Antibody mutations at the surface of a bacterial dehydratase

A phenylalanine lies among the serines and glutamates of a β-strand in our target, a putative pterin-4-alpha-carbinolamine dehydratase from bacteria. The site around it also takes in a loop, neighboring strands and a helix. The binder is an antibody Fv with heavy (HC) and light (LC) variable domains, each numbered sequentially.

Target: MRTNDANKLLANRSCRSCVWGVKLPGEKIGEYKSQISSEWSFESDGGIEKLYRRWKFKNFNEAKAFVDKISELAEAEGHHPDITFSYDYVEIVLYTHKAGGLAEEDFILAAKIDKIL

Starting antibody: VH: EVQLVESGGGLVQPGGSLRLSCAASGFTISDGQIHWVRQSPGKGLEWVARIIPSQDSIRYADSVKGRFTISADTSKNTAYLQMNSLRAEDTAIYYCSRKPTDSEVALDYWGQGTLVTVSS VL: DIQMTQSPILLSASVGDRVTITCRASQDIIDNLAWYQQRTNGSPRLLIYSASKLQSGVPSRFSGSRSGTDFTLTISSLQPEDEADYYCQQDYLLPYTFGAGTKVEIK

Modelled complex:
């Protein structure tokens, strides 16, 4: 039975309602991958599957403003990415340590980050 | 018509350097990803490096990290692979290929390749 | 790194035959699998992406399927121009990795 409710979309869900720290099976990763930007890169780092994405900015103030929005979102969701930024870029890494890889909360946060800009 | 044309291959001694070019036409390289893939009798097809010019995001295969540098000049619609400290095992045909960022399509267009031979 | 094990290494068949090439991933890659054709002295040409989706301009006799981590390329009726090497490739995780290839010969 398929729902048509917009509340089922990742961007409309809350990380606080997740089953925390559970590594996703492949079929769920496939489903969730279709709901996040194709600009997220799936990469293995030390055997751990992670999501990476990088944004370019004109200057440090614009990069910091984006980080501030991500930080506010991460606090509201209770899930925190690795954030790296400098003069003209921001890079986000998403994974869940407890899961040893990608969990539902990683995809929820990725989908919400996609909507900031 | 989408085209990718590699150039810059040749014969070089171990420890030497070469710079490969990948001239793109029929699309804008900042709208996707450019990948370098090499092919040799010993290792077959091997992914080498990728750049996402819109993100300035770069990744390398472990076998070439620290020796190769991928870059893009969006004003010339051209990507480059600077190869330093070349080794015999780097001998291969080097292809550049495209992956559209906003598509699930794989490496959909490949150039003709350029041969790099590393021999004493 | 994800290993892609391709079989057979060599396949000899007649025009009109149904040809099947298999590829197995060393871990779950979902449907992130592409098939390429490479004719003698040619460049790789994308045939199938996302395990089963046919690339534009590729004849409909080519098809792909997935069962778990096992992937299949099928040529429903082999044609003379299909004589080539065929490669699978996972594009789930960097670094991307390729199968060792299958040479398809017309006997």
């Amino acid at each position: 039975m398929r729902t048509n409710d917009a509340n089922k979309l990742l961007a409309n869900r809350s990380c606080r309602s997740c089953v925390w720290g559970v590594k996703l099976p492949g079929e769920k990763i496939g489903e969730y991958k279709s709901q996040i930007s194709s600009e997220w890169s799936f990469e293995s780092d030390g055997g751990i599957e992670k999501l990476y994405r990088r944004w370019k900015f004109k200057n440090f103030n614009e990069a910091k403003a984006f980080v501030d929005k991500i930080s506010e979102l991460a606090e509201a969701e209770g899930h925190h990415p690795d954030i790296t930024f400098s003069y003209d870029y921001v890079e986000i890494v998403l994974y869940t340590h407890k899961a040893g890889g990608l969990a539902e909360e990683d995809f929820i946060l990725a989908a919400k980050i996609d909507k900031i800009l | 018509e989408v085209q990718l044309v590699e150039s810059g291959g040749g014969l070089v001694q171990p420890g030497g350097s070469l710079r490969l070019s990948c001239a793109a036409s029929g699309f804008t390289i900042s709208d996707g990803q450019i990948h370098w893939v090499r092919q040799s009798p010993g290792k077959g097809l091997e992914w080498v490096a990728r750049i996402i010019p819109s993100q300035d995001s770069i990744r390398y295969a472990d076998s070439v990290k620290g020796r190769f540098t991928i870059s893009a000049d969006t004003s010339k619609n051209t990507a480059y692979l600077q190869m330093n400290s070349l080794r015999a095992e780097d001998t291969a045909i080097y292809y550049c290929s495209r992956k559209p960022t906003d598509s699930e399509v794989a490496l959909d267009y490949w150039g003709q390749g350029t041969l790099v031979t590393v021999s004493s | 790194d994800i290993q892609m094990t391709q079989s057979p290494i060599l396949l000899s068949a007649s025009v009109g035959d149904r040809v099947t090439i298999t590829c197995r991933a060393s871990q779950d890659i979902i449907d992130n699998l592409a098939w390429y054709q490479q004719r003698t002295n040619g460049s790789p040409r994308l045939l199938i992406y996302s395990a089963s989706k046919l690339q534009s301009g590729v004849p409909s006799r080519f098809s792909g399927s997935r069962s778990g981590t096992d992937f299949t390329l099928t040529i429903s009726s082999l044609q003379p121009e299909d004589e080539a090497d065929y490669y699978c490739q996972q594009d789930y995780l960097l670094p991307y990795t390729f199968g060792a290839g299958t040479k398809v010969e017309i006997k």

Structures and outcomes here are computed rather than measured, with each mutation's effect inferred from the predicted interface. Each mutant is compared with the parent sequence, the best design so far.

At the start, HC Arg50 and Arg59 form salt bridges with target Glu43, while HC Gln55 and Thr101 meet the target's Ser38–Glu39 loop. LC Tyr92, Leu93 and Leu94 gather around target Phe42, and LC Ile30 and Asn32 touch the helix.

Under HC Asp102→His and LC Leu93→Arg, predicted affinity for the target drops sharply. In the parent, HC Asp102, in CDR-H3, only grazes target Ser38, whereas LC Leu93, in CDR-L3, rests against target Phe42, Glu43 and Glu49. The mutant cannot be placed reliably on the target. Arginine may suit that packing role poorly despite the nearby acids, but either mutation could be responsible.

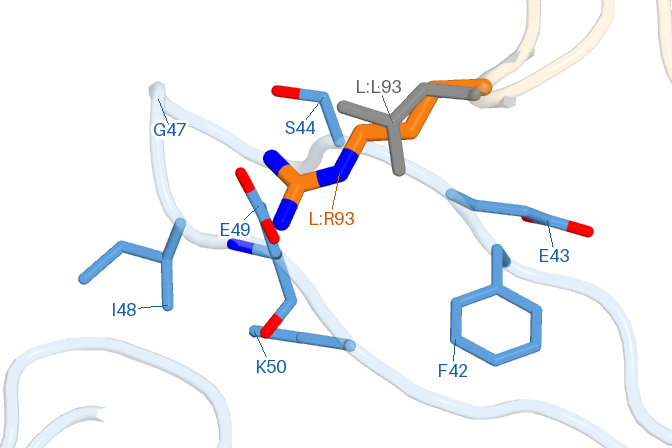
LC Leu93→Arg overlaid on the parent's pose, with the old side chain gray, the new one orange, and target residues including Phe42, Glu43 and Glu49 blue. These views use one predicted model apiece and draw its polar contacts as dashes; the text follows the consensus of the predictions, so the two can differ.

The predicted effect of HC Ser54→Lys with LC Leu94→Val is stronger binding. In CDR-H2, the serine hardly reached target Lys56, but the longer, positive lysine lies against target Glu39 and forms a salt bridge. LC Val94 does not hold the leucine's backbone hydrogen bonds to target Phe42 and Ser44. Elsewhere, LC Asp31 pairs with target Lys33, and HC Arg50 loses its bonds. The new charge pairs plausibly outweigh the losses, and both mutations enter the parent sequence.

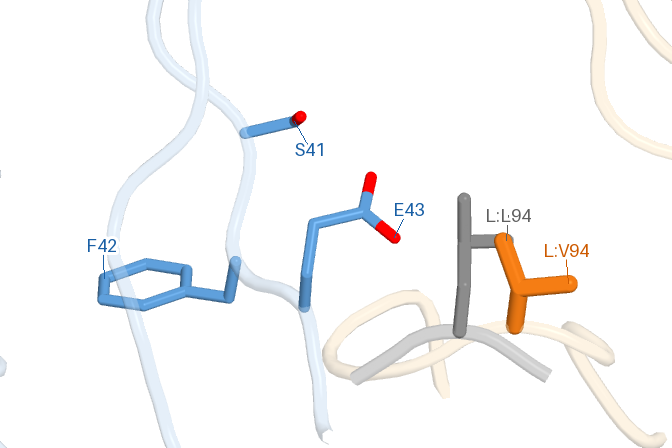
LC Leu94→Val beside target Ser41, Phe42 and Glu43.

HC Arg59→Tyr, when placed in the parent sequence, shifts predicted binding very unfavorably. This CDR-H2 arginine forms a salt bridge with target Glu43, which a neutral tyrosine cannot reproduce. No dependable complex emerges, suggesting that the charge pair helps anchor the antibody.

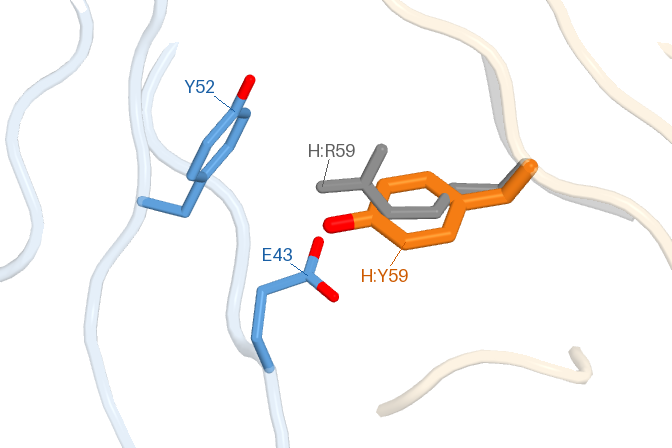
HC Arg59→Tyr overlaid on the parent's pose, near target Glu43 and Tyr52.

Under HC Thr28→Ser and HC Pro100→Leu, modelled affinity falls steeply. Neither position, in CDR-H1 and CDR-H3 respectively, touches the target steadily before or after, yet LC Asp31 and Asn32 both let go of target Lys33. Removing a rigid proline might reshape CDR-H3 and disturb its neighbors, though the contacts do not establish a cause.

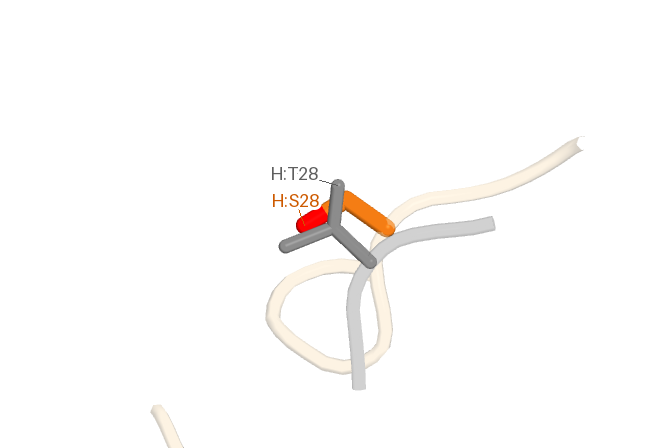
HC Thr28→Ser, with no target residue close enough to draw.

The expected effect of HC Arg50→Tyr with HC Lys54→Arg is much weaker binding. In this parent, HC Arg50 only brushes target Ser41 and Glu43, and tyrosine finds no lasting contact. HC Arg54 keeps the positive charge but loses the salt bridge to target Glu39, and the link from LC Asp31 to target Lys33 also breaks. Matching a charge evidently does not guarantee that a salt bridge survives.

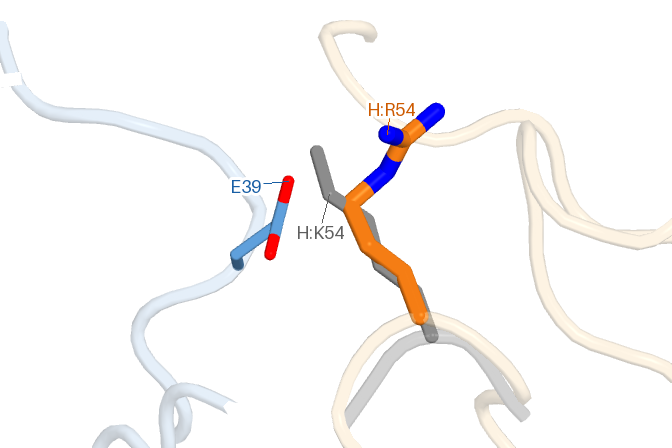
HC Lys54→Arg beside target Glu39.

LC Leu93→Phe, when introduced into the parent sequence, leaves predicted binding about where it was. The ring keeps the leucine's contacts with target Phe42, Glu43 and Ser44 and extends to Glu49, while LC Tyr92 loses its hold on that same glutamate. Gain and loss may cancel, and the parent keeps leucine.

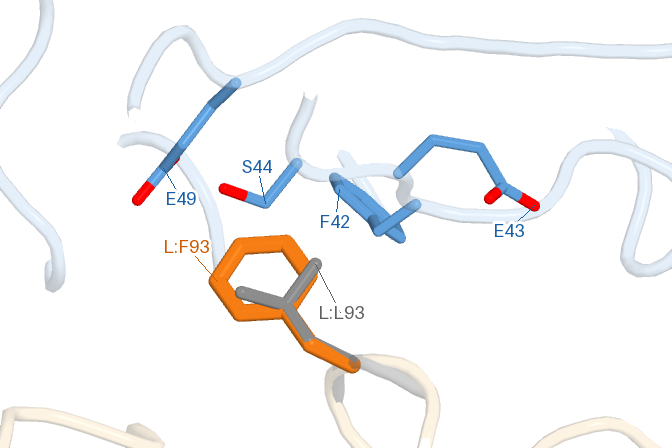
LC Leu93→Phe against target Phe42, Glu43, Ser44 and Glu49.

Under LC Tyr92→Gly, computed affinity goes down sharply. The tyrosine lies against target Phe42 and hydrogen-bonds to target Glu49, serving both the nonpolar and polar parts of this patch. Glycine offers neither ring nor hydroxyl and makes CDR-L3 more flexible, which probably explains why the antibody has no well-defined position.

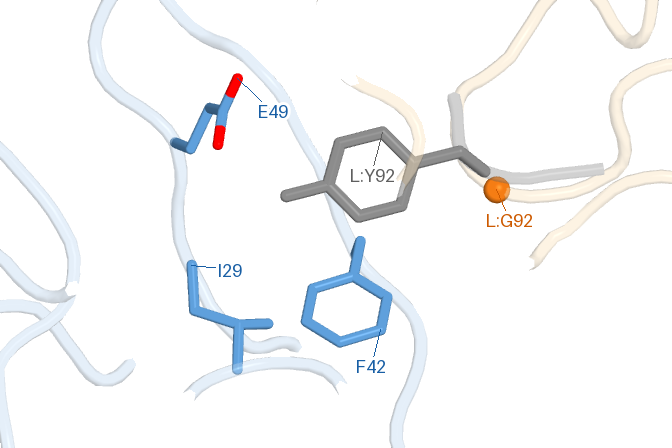
LC Tyr92→Gly overlaid on the parent's pose, near target Ile29, Phe42 and Glu49.

The modelled effect of HC Thr101→Phe with LC Tyr96→Asn is that binding strengthens. Like the threonine, HC Phe101 hydrogen-bonds through its backbone to target Ser38 and leans on Glu39, now with a broader side chain. LC position 96 has no persistent target contact in either form. HC Arg50 recovers its bonds to target Ser41 and Glu43, and HC Gln55 gains one to the backbone of target Arg54, although LC Asp31 releases target Lys33. We cannot divide the credit, and both mutations are carried forward.

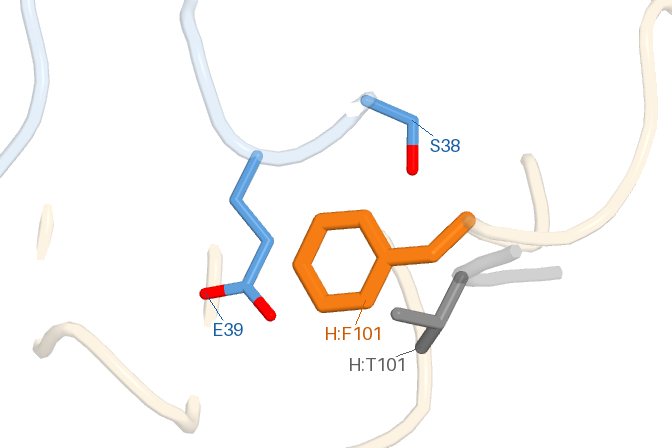
HC Thr101→Phe beside target Ser38 and Glu39.

HC Lys54→Thr, when placed in the parent sequence, shifts modelled binding strongly for the worse. The salt bridge to target Glu39 disappears and the antibody moves, with the short, neutral threonine meeting target Lys58 and Glu62 instead. This single mutation supports the inference that the lysine helps fix the antibody on the acidic loop.

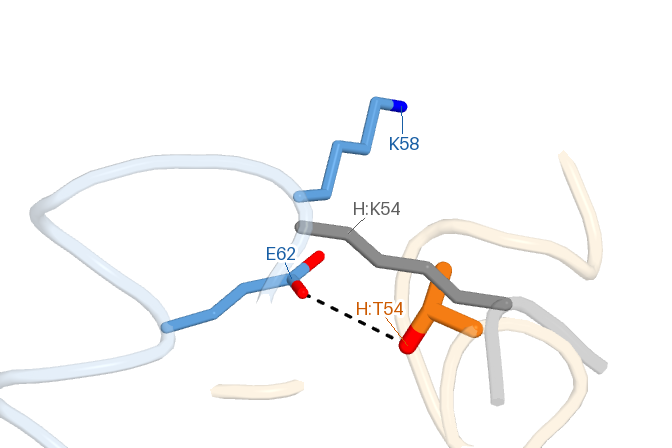
HC Lys54→Thr near target Lys58 and Glu62, with the parent overlaid on the mutant's pose.

Under HC Arg59→Glu and LC Asn32→Leu, predicted affinity plunges. The first puts a negative charge where arginine paired with target Glu43. The second removes the CDR-L1 amide that hydrogen-bonded to target Lys33. No reliable binding mode remains. Loss of the salt bridge would fit the earlier tyrosine result, but repulsion between the glutamates may contribute too, as may the leucine.

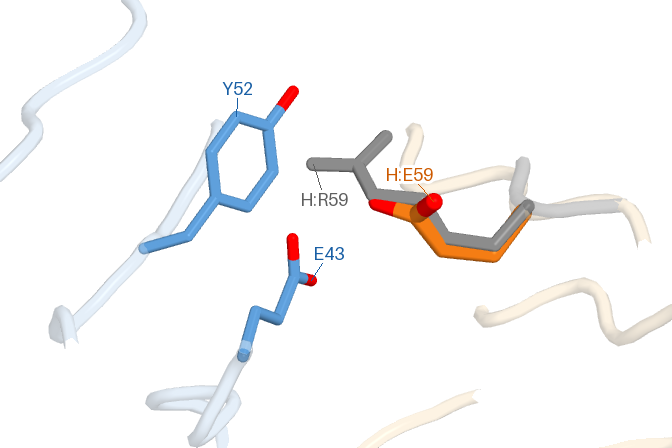
HC Arg59→Glu overlaid on the parent's pose, near target Glu43 and Tyr52.

The expected effect of LC Asp28→Thr is that binding gets far weaker. This CDR-L1 aspartate merely skims Gly26 in the target's helix, yet the mutant yields no trustworthy complex. So faint a contact does not explain the loss.

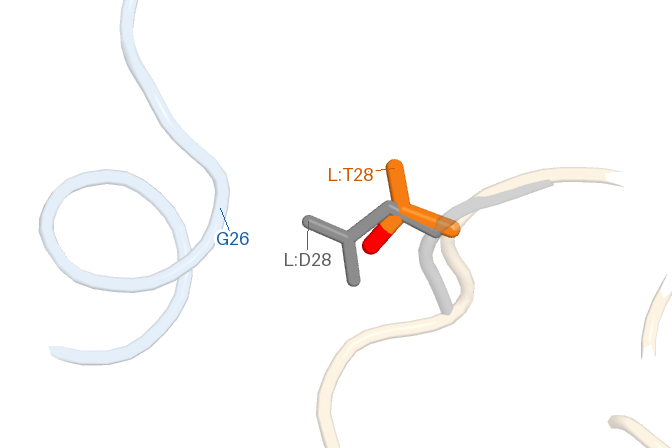
LC Asp28→Thr overlaid on the parent's pose, near target Gly26.

HC Arg50→His and LC Ile30→Phe, when added to the parent sequence, shift computed binding very unfavorably. Histidine is shorter than arginine and mostly neutral, a poor substitute in the bonds to target Ser41 and Glu43. LC Ile30 fits against target Gly26, Ile29 and Gly30, where glycines let it approach the helix closely and a ring might be too bulky. The mutant's placement is uncertain, so neither explanation can be singled out.

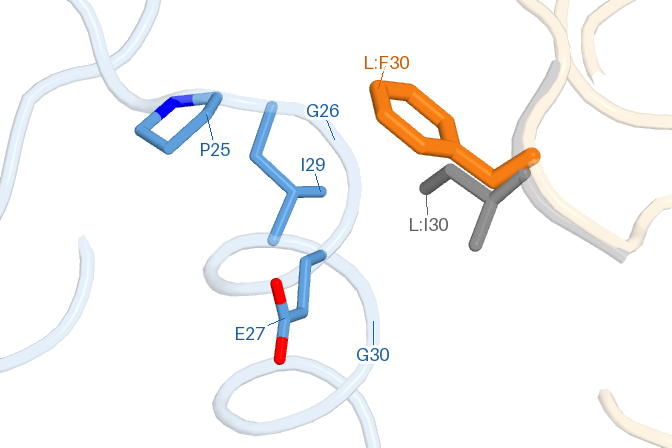
LC Ile30→Phe overlaid on the parent's pose, near target Gly26, Ile29 and Gly30.

Under HC Gln33→Ser, predicted affinity goes up. Neither side chain at this CDR-H1 position contacts the target steadily, but HC Asp102 gains a hydrogen bond to target Ser38. The smaller serine perhaps gives CDR-H3 room to settle against the target's loop. The mutation joins the parent sequence.

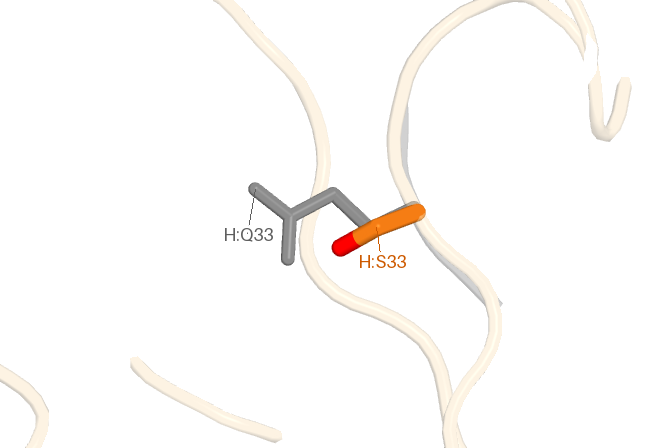
HC Gln33→Ser, with no target residue within drawing range.

The predicted effect of LC Tyr92→Arg with LC Leu93→His is much weaker binding. LC Arg92 forms a salt bridge with target Glu49 and still touches Phe42, but loses the tyrosine's contact with Ile29. LC His93 hydrogen-bonds to target Glu49 but gives up the leucine's packing on Glu43. HC Arg50 also loses its bonds, as does HC Gln55 its bond to the backbone of target Arg54. The new polar contacts apparently cannot repay these losses.

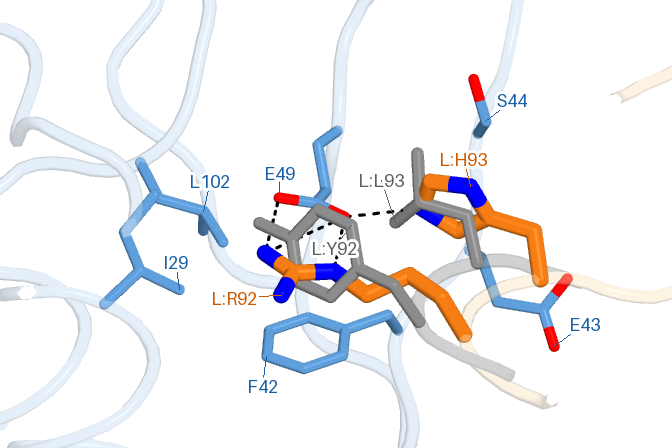
LC Tyr92→Arg and LC Leu93→His among target Ile29, Phe42, Glu43, Ser44 and Glu49.

The best design overall carries HC Gln33→Ser, Ser54→Lys and Thr101→Phe, plus LC Leu94→Val and Tyr96→Asn. It is predicted to bind far better than the starting antibody, with a well-defined interface in which LC Val94 makes the backbone hydrogen bonds the leucine once made.

Final antibody: VH: EVQLVESGGGLVQPGGSLRLSCAASGFTISDGSIHWVRQSPGKGLEWVARIIPKQDSIRYADSVKGRFTISADTSKNTAYLQMNSLRAEDTAIYYCSRKPFDSEVALDYWGQGTLVTVSS VL: DIQMTQSPILLSASVGDRVTITCRASQDIIDNLAWYQQRTNGSPRLLIYSASKLQSGVPSRFSGSRSGTDFTLTISSLQPEDEADYYCQQDYLVPNTFGAGTKVEIK

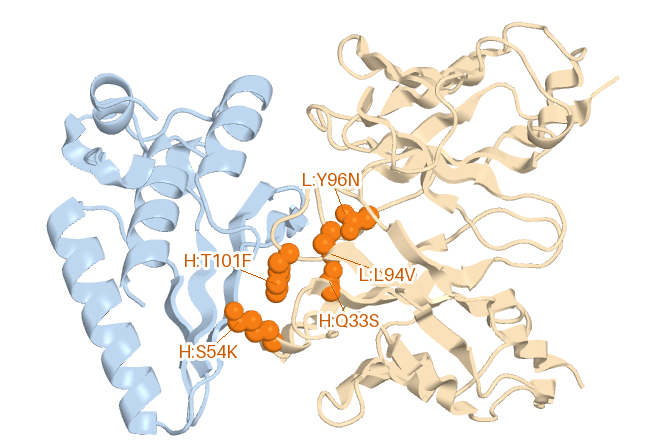
The final complex, with the target pale blue, the antibody pale orange, and side chains that differ from the start as orange spheres.

Against this target, the predictions favor positive side chains facing its acids: lysine at HC 54 for target Glu39, and arginines at HC 50 and 59 for target Glu43. Around target Phe42 they favor packing, with tyrosine at LC 92 and leucine or phenylalanine at LC 93. The target's Ser38–Glu39 loop is well served by HC Phe101 and Asp102, apparently helped by a small residue at HC 33. Its helix suits LC Ile30 and a hydrogen-bonding LC Asn32, though neither was varied alone.

The predictions disfavor removing those positive charges or trading the CDR-L3 packing residues for glycine or polar ones. They also counsel caution at LC Asp28 and possibly HC Pro100, since a residue with little direct contact can still matter.